The starting design is a nanobody modelled against an HTH (helix-turn-helix) domain-containing protein from a Candidatus Aenigmatarchaeota archaeon.

Target sequence: MKNNFRERILELLKSRPDGLTILDISIQLRANRNTITKYIYELSGAGVINQRRIGVAKLCSLSKYARRDK

Starting nanobody: QVQLVESGGGLVQAGGSLRLSCAASGSGFTIPGMGWYRQAPGKERELVAAIAKSGSTYYADSVKGRFTISRDNAKNTVYLQMNSLKPEDTAVYYCNFRVRYPGASPDDIKQYWGKGTPVTVSS

Backbone model:
């Protein structure tokens, strides 16, 4: 399979609207955590995903719409 | 301070095309992300398209195949080519720049918004 992590991360987050941590994403995609972190920063910097703190966890989710829950 | 100037909106018939531009003034920063949002009357502002510094593009499902985002880093400018326009594309379009200043952590991104440019698509 190609290393198209951007698409794979976005597809995974589509199926998990409640969000996933970077660790969760790396486990699900069987990928190096540092590699996932780089893509999460790119996607977050572009505004395609959001990261939010829930207690001690930092959850990544899709930025599909202007958000009112923040 | 960063200021954004949008242009290219207006009135167009369904099936027509428009090209939006948005330029950022200033220097001394990097721009990890540029994007276009829109807000129709009575609706929330929604992401239309985004483009990363790497050149990777992302689109709302409602505009895929019809809209194309691009950026010119030398001019700090983002473009949105809007083809095959539909009445449901009628909205005020806002550009958004995501800016990082020297010394900031990767999470420390400042957002800047344009004033908005109206687009009306008549049937």
């Amino acid at each position: 399979m190609k290393n198209n992590f951007r698409e794979r991360i976005l597809e995974l987050l589509k199926s998990r609207p409640d969000g996933l941590t970077i660790l969760d994403i790396s486990i699900q995609l069987r990928a190096n955590r540092n590699t996932i972190t780089k893509y999460i920063y790119e996607l977050s910097g572009a505004g395609v995903i959001n990261q939010r703190r829930i207690g001690v966890a930092k959850l990544c989710s899709l930025s599909k719409y202007a958000r009112r829950d923040k | 301070q960063v200021q954004l100037v949008e242009s290219g909106g207006g009135l167009v018939q369904a099936g027509g095309s428009l090209r939006l531009s948005c330029a950022a003034s200033g220097s001394g920063f990097t721009i990890p992300g540029m994007g276009w949002y829109r807000q129709a009357p009575g609706k929330e502002r929604e992401l239309v398209a985004a483009i990363a510094k790497s050149g990777s593009t992302y689109y709302a499902d409602s505009v895929k195949g019809r809209f194309t985002i691009s950026r010119d880093n030398a001019k700090n400018t983002v473009y949105l080519q809007m083809n095959s326009l539909k009445p449901e594309d009628t909205a005020v379009y806002y550009c958004n720049f995501r800016v990082r200043y020297p010394g900031a952590s990767p999470d420390d991104i400042k957002q800047y918004w344009g004033k908005g440019t109206p687009v009306t698509v008549s049937s």

All structures and outcomes here are a model's predictions, plausible but never checked by experiment. Residues are numbered sequentially along each chain, not by an antibody scheme.

The nanobody sits around the end of a target helix. In CDR1, Pro32 rests on target Gly45. In CDR2, Ala52 and Ser54 meet target Glu42, Ser56 hydrogen-bonds to target Arg6, and Tyr58 covers target Leu10, Leu43 and Val48. In CDR3, Arg98 lies against target Ala46 and Gly47, Pro106 touches target Tyr41, and Asp107 pairs with target Lys58. Framework residues Glu44 and Arg45 reach target Arg68 and Ala66, respectively.

## Mutant 1

Pro32, which touches target Gly45, changes to Arg. Computed binding goes up sharply, and this mutant becomes the parent, the best design so far and the basis for further mutations.

Arg32 still touches target Gly45, so the gains lie elsewhere. Binder Arg98 adds a hydrogen bond to the backbone of target Ser44, and the framework trades its bond to target Ala66 for packing and a backbone bond with target Tyr65. Removing the rigid proline may let the nanobody settle more closely.

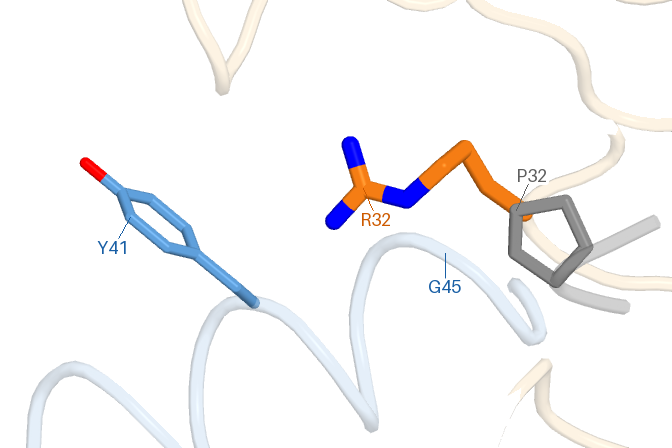
Pro32 to Arg beside target Tyr41 and Gly45, with the old side chain gray, the new one orange and target residues blue. Dashes in these pictures mark polar contacts in a single prediction; the text goes by what most predictions agree on, which may be fewer bonds.

## Mutant 2

Arg32 to Leu alters the contact with target Gly45, while Asp107 to Gly alters the salt-bridge partner of target Lys58. The pair is predicted to be very harmful.

Leu32 keeps its contact, but Gly107 makes no lasting one, and the framework loses contacts with target Tyr65. Either mutation could be responsible.

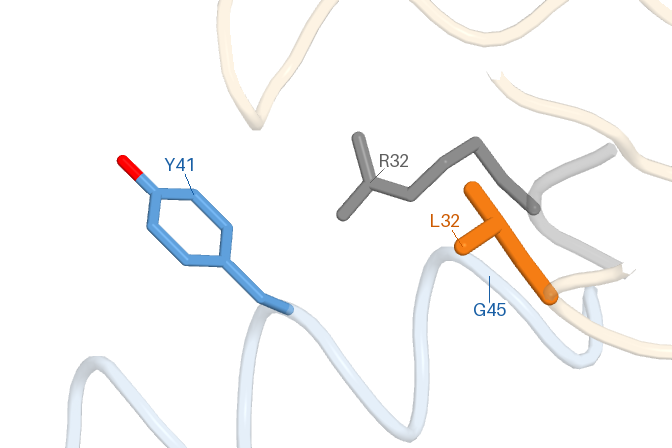
Arg32 to Leu, with target Tyr41 and Gly45.

## Mutant 3

This mutant combines Gly33 to Tyr with Arg98 to Asp. Both original residues hydrogen-bond to the backbone of target Gly45, and Arg98 also bonds to that of target Ser44. Computed binding drops steeply.

The model cannot place this mutant reliably. Exposed carbonyls at a helix end generally suit arginine better than aspartate, and tyrosine may crowd the helix, but the two effects are not separated.

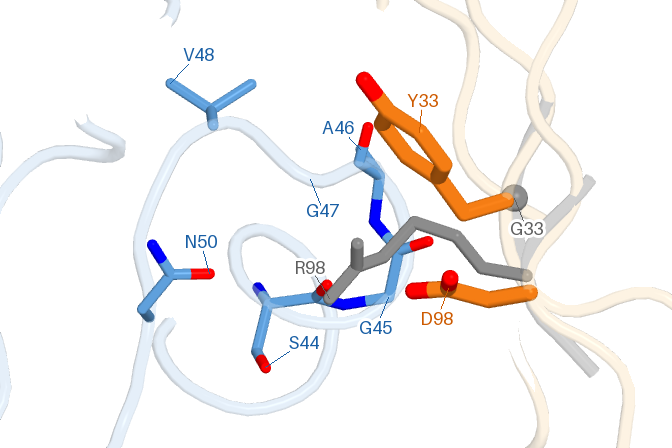
Arg98 to Asp and Gly33 to Tyr laid onto the parent's pose, near target Ser44 through Val48.

## Mutant 4

Ala50, which sits against target Ala46, becomes Phe. This is predicted to impair binding severely.

No dependable arrangement emerges. Where two alanines meet, there is probably too little room for an aromatic ring.

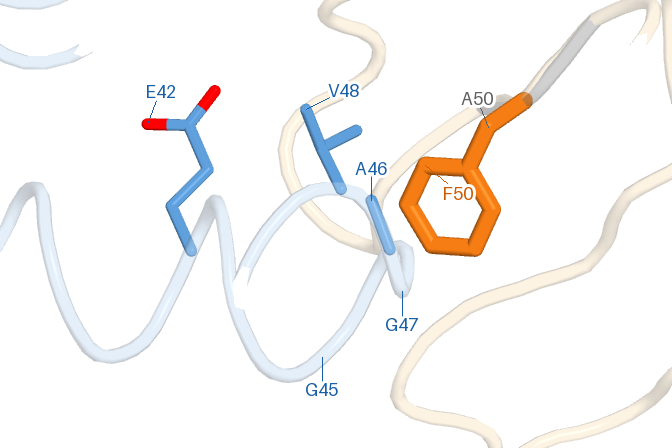
Ala50 to Phe laid onto the parent's pose, near target Glu42, Ala46 and Val48.

## Mutant 5

Gly33 to Tyr, at the backbone bond to target Gly45, now accompanies Ser56 to Tyr. The serine hydrogen-bonds to target Arg6 and Glu42. Computed binding falls far below the parent's.

Both rings find contacts: Tyr33 with target Gly45 and Ala46, and Tyr56 with target Arg6, Glu42 and Leu43. However, both positions lose their hydrogen bonds, and the new packing apparently fails to compensate.

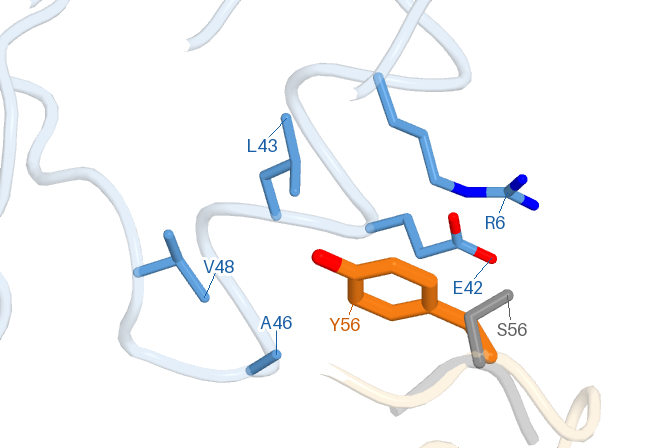
Ser56 to Tyr among target Arg6, Glu42 and Leu43.

## Mutant 6

Ser56 to Arg replaces the partner of target Arg6 and Glu42, and Asp107 to Tyr replaces that of target Lys58. The predicted effect is strongly harmful.

The binding mode becomes uncertain. Repulsion between Arg56 and target Arg6 is one possible cause, and the missing salt bridge is another.

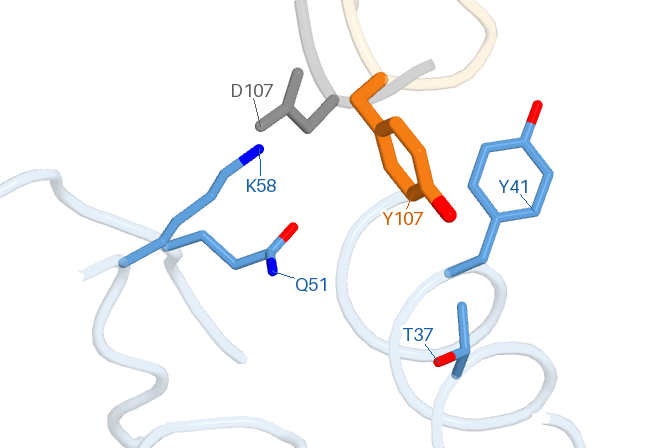
Asp107 to Tyr, with target Thr37, Tyr41, Gln51 and Lys58.

## Mutant 7

Here Arg32 to Ser joins Ala52 to Leu, at positions touching target Gly45 and Glu42, respectively. Computed binding goes down a long way.

With no trustworthy structure to inspect, crowding by the larger leucine is only a guess, and the serine may also contribute.

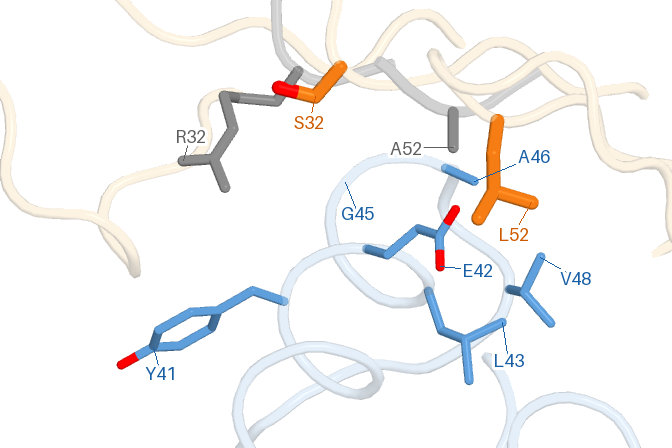
Ala52 to Leu and Arg32 to Ser near target Tyr41, Glu42 and Gly45.

## Mutant 8

Arg98, bonded to the target backbone at Ser44 and Gly45, becomes Ser, and Pro106, against target Tyr41, becomes Lys. Together they are predicted to impair binding greatly.

The model finds no convincing placement. Serine is probably too short to reach the helix end, though the lysine could share the blame.

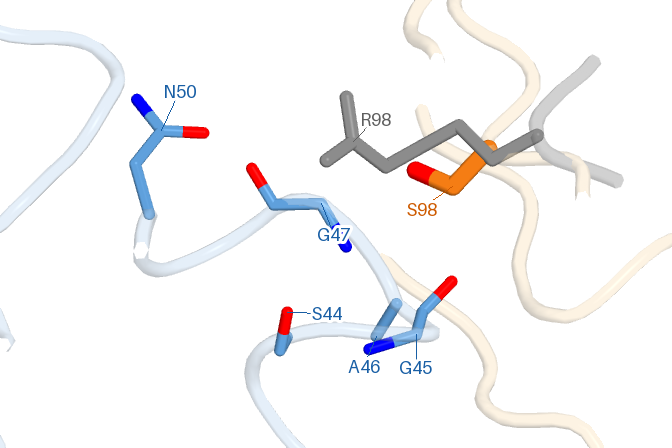
Arg98 to Ser beside target Ser44, Gly45 and Gly47.

## Mutant 9

Arg32 to Gly, next to target Gly45, comes with Tyr58 to Ala. The tyrosine hydrogen-bonds to target Arg6 and Glu42 and covers target Leu10, Leu43, Ala46 and Val48. Computed binding plunges.

The new contacts cannot be trusted. Uncovering the hydrophobic patch is a likely cost, and glycine may also loosen CDR1.

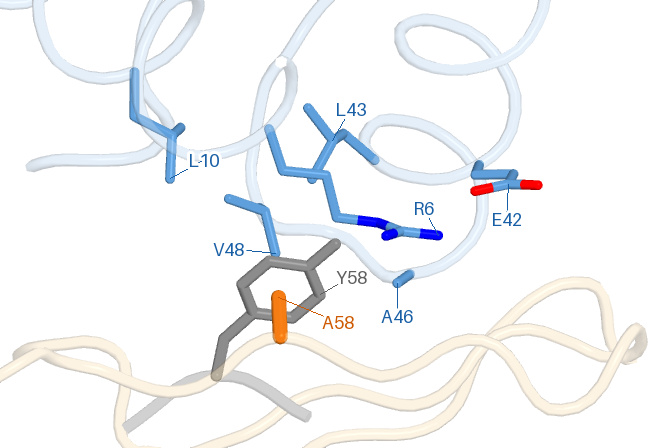
Tyr58 to Ala, with target Arg6, Leu10, Leu43 and Val48.

## Mutant 10

Ser56 to Val changes the hydrogen-bond partner of target Arg6 and Glu42, and Asp107 to Trp changes the salt-bridge partner of target Lys58. The combination is predicted to be helpful, and both mutations join Arg32 in the new parent.

Val56 simply leans on target Arg6, whereas Trp107 spreads across target Thr37, Ile40, Tyr41 and Gln51. Binder Arg32 and Pro106 also gain hydrogen bonds to target Tyr41. The broad indole ring plausibly outweighs the lost polar contacts, although neither mutation is tested alone.

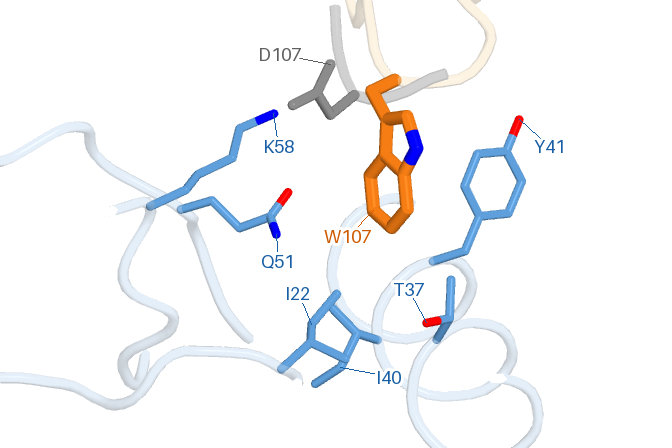
Asp107 to Trp among target Thr37, Ile40, Tyr41, Gln51 and Lys58.

## Mutant 11

Val56, touching only target Arg6, becomes Trp. Computed binding goes up, making this the parent.

Trp56 keeps that contact and extends to target Leu10 and Leu43, while binder Leu47 picks up target Val48. Covering more of the hydrophobic patch is the likely benefit.

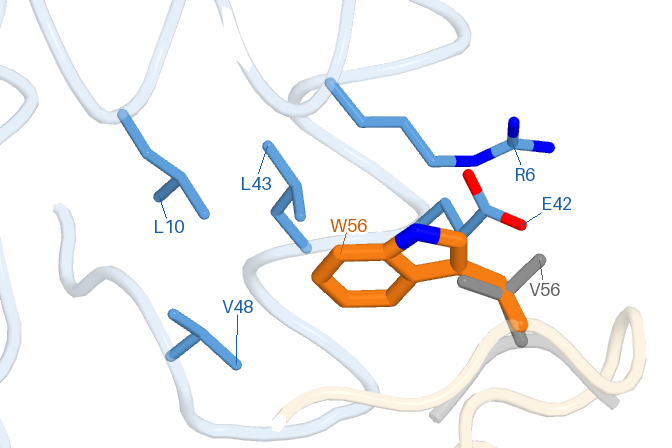
Val56 to Trp beside target Arg6, Leu10 and Leu43.

## Mutant 12

Pro106 to Asn replaces a residue that lies against target Tyr41 and bonds to it through the binder's backbone. The mutation is predicted to be harmless but no gain, so the parent stays.

Asn106 retains the packing without the hydrogen bond, suggesting that neither that bond nor the proline ring is essential.

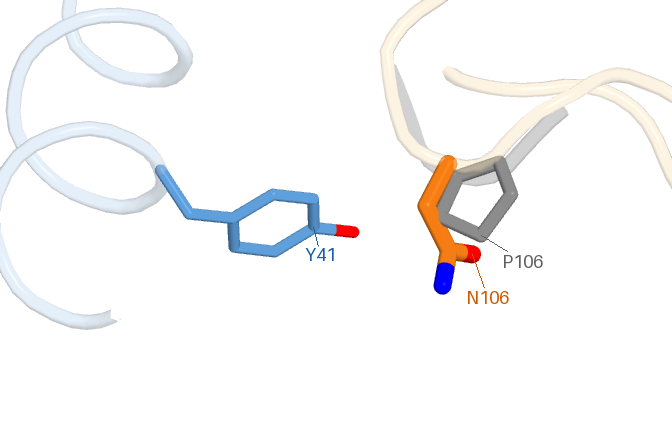
Pro106 to Asn next to target Tyr41.

## Mutant 13

Gly33, bonded backbone to backbone with target Gly45, changes to Lys. The prediction is a severe loss of binding.

No reliable complex results. The two backbones probably approach too closely to admit a long side chain.

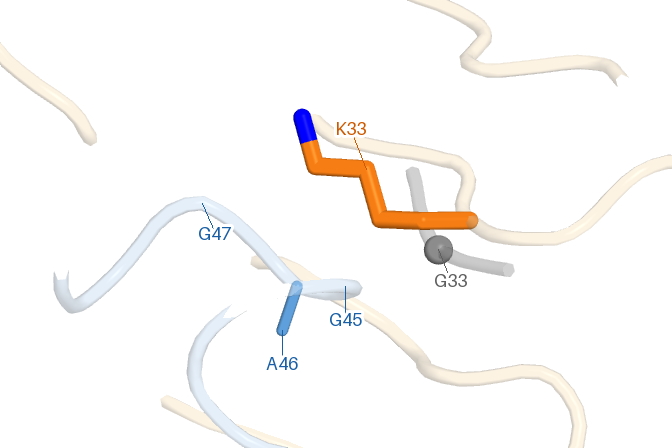
Gly33 to Lys, with target Gly45, Ala46 and Gly47.

## Mutant 14

Arg32 to Met replaces a residue that touches target Tyr41 and Gly45 and hydrogen-bonds to the former's backbone. Computed binding is essentially unchanged, and the parent keeps Arg32.

Met32 loses the bond but touches both residues. In this parent, a long, flexible side chain seems sufficient even without a charge.

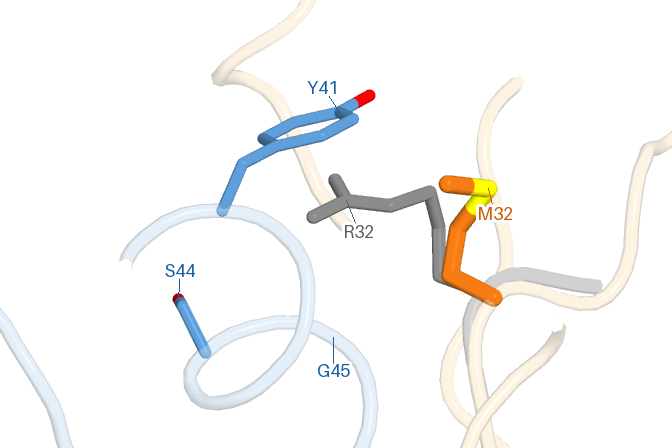
Arg32 to Met near target Tyr41, Ser44 and Gly45.

## Mutant 15

Gly33 to Tyr now appears alone, again at the backbone bond to target Gly45. It is predicted to be very harmful.

Tyr33 contacts target Glu42, Gly45 and Ala46, but the backbone bond disappears, the nanobody shifts, and its Arg32 loses hold of the helix. The ring seems to wedge CDR1 away, which may also help explain mutants 3 and 5.

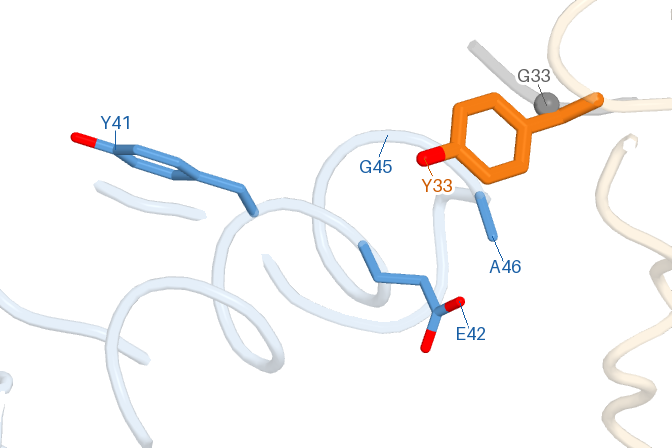
Gly33 to Tyr among target Tyr41, Glu42, Gly45 and Ala46.

## Mutant 16

Ser54, which hydrogen-bonds to target Glu42, becomes Asp. Computed binding goes down sharply.

Asp54 forms a salt bridge with target Arg6, but both it and binder Ala52 lose contact with target Glu42. Repulsion between the two carboxylates probably costs more than the new bridge returns.

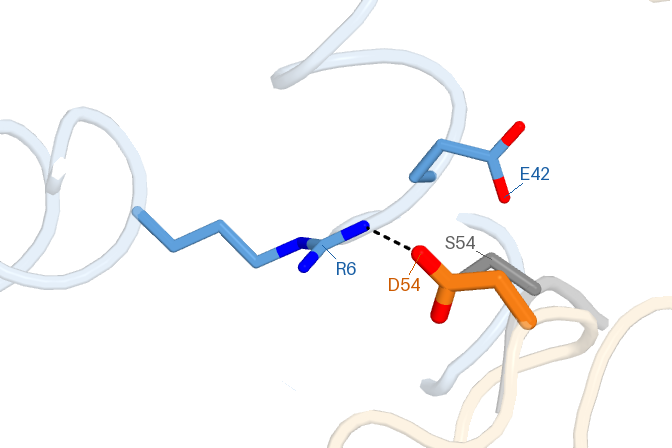
Ser54 to Asp, with target Arg6 and Glu42.

## Mutant 17

Trp56, on target Arg6, Leu10 and Leu43, becomes Leu, and Pro106, on target Tyr41, becomes Val. The pair is predicted to impair binding and is not kept.

Leu56 touches target Arg6 and Tyr39 but leaves the two leucines, and Val106 only grazes target Tyr41. New hydrogen bonds elsewhere to target Tyr41 and Glu42 apparently do not offset the reduced packing, though each mutation's share is unknown.

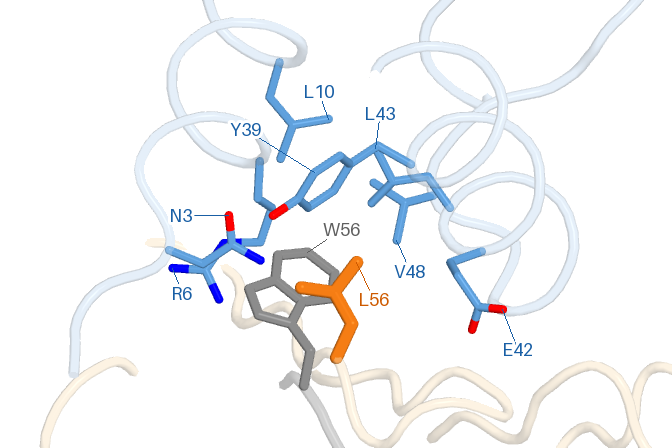
Trp56 to Leu near target Arg6, Leu10, Tyr39 and Leu43.

## What the target wants

The best design is mutant 11, carrying Pro32 to Arg, Ser56 to Trp and Asp107 to Trp. Its predicted binding is far better than the starting design's, and its interface is modelled with confidence.

Final nanobody: QVQLVESGGGLVQAGGSLRLSCAASGSGFTIRGMGWYRQAPGKERELVAAIAKSGWTYYADSVKGRFTISRDNAKNTVYLQMNSLKPEDTAVYYCNFRVRYPGASPWDIKQYWGKGTPVTVSS

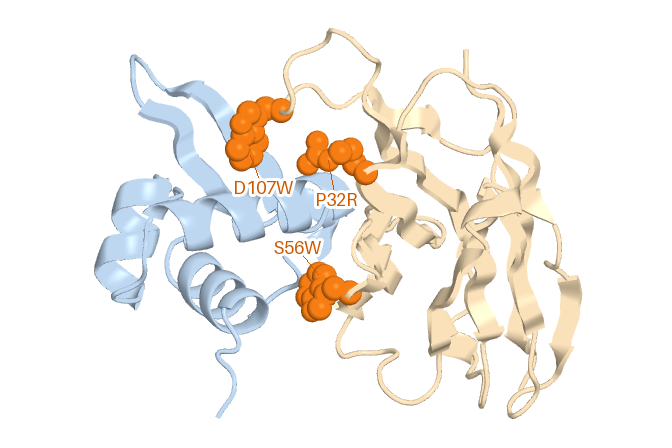
The final complex, with the target pale blue, the binder pale orange and side chains that differ from the start as orange spheres.

The predictions favor a close fit around the helix end at target Gly45, flanked by large aromatic side chains. On one side, binder Trp56 and Tyr58 cover the patch formed by target Leu10, Leu43 and Val48. On the other, binder Trp107 lies across target Thr37, Ile40, Tyr41 and Gln51. The framework adds a hold on target Tyr65.

At the center, the predictions favor glycine at binder position 33, small residues at 50 and probably 52, and a neutral hydrogen-bond donor at 54, facing target Glu42. Binder Arg98 and Tyr58 look worth keeping, although each is only ever changed alongside another residue. There is more freedom at position 32, where Arg beats Pro and Met does about as well as Arg, and at 106, where Pro or Asn serves. The changes to avoid are bulk at 33 or 50 and negative charge at 54, each of which is enough by itself to lower computed binding sharply.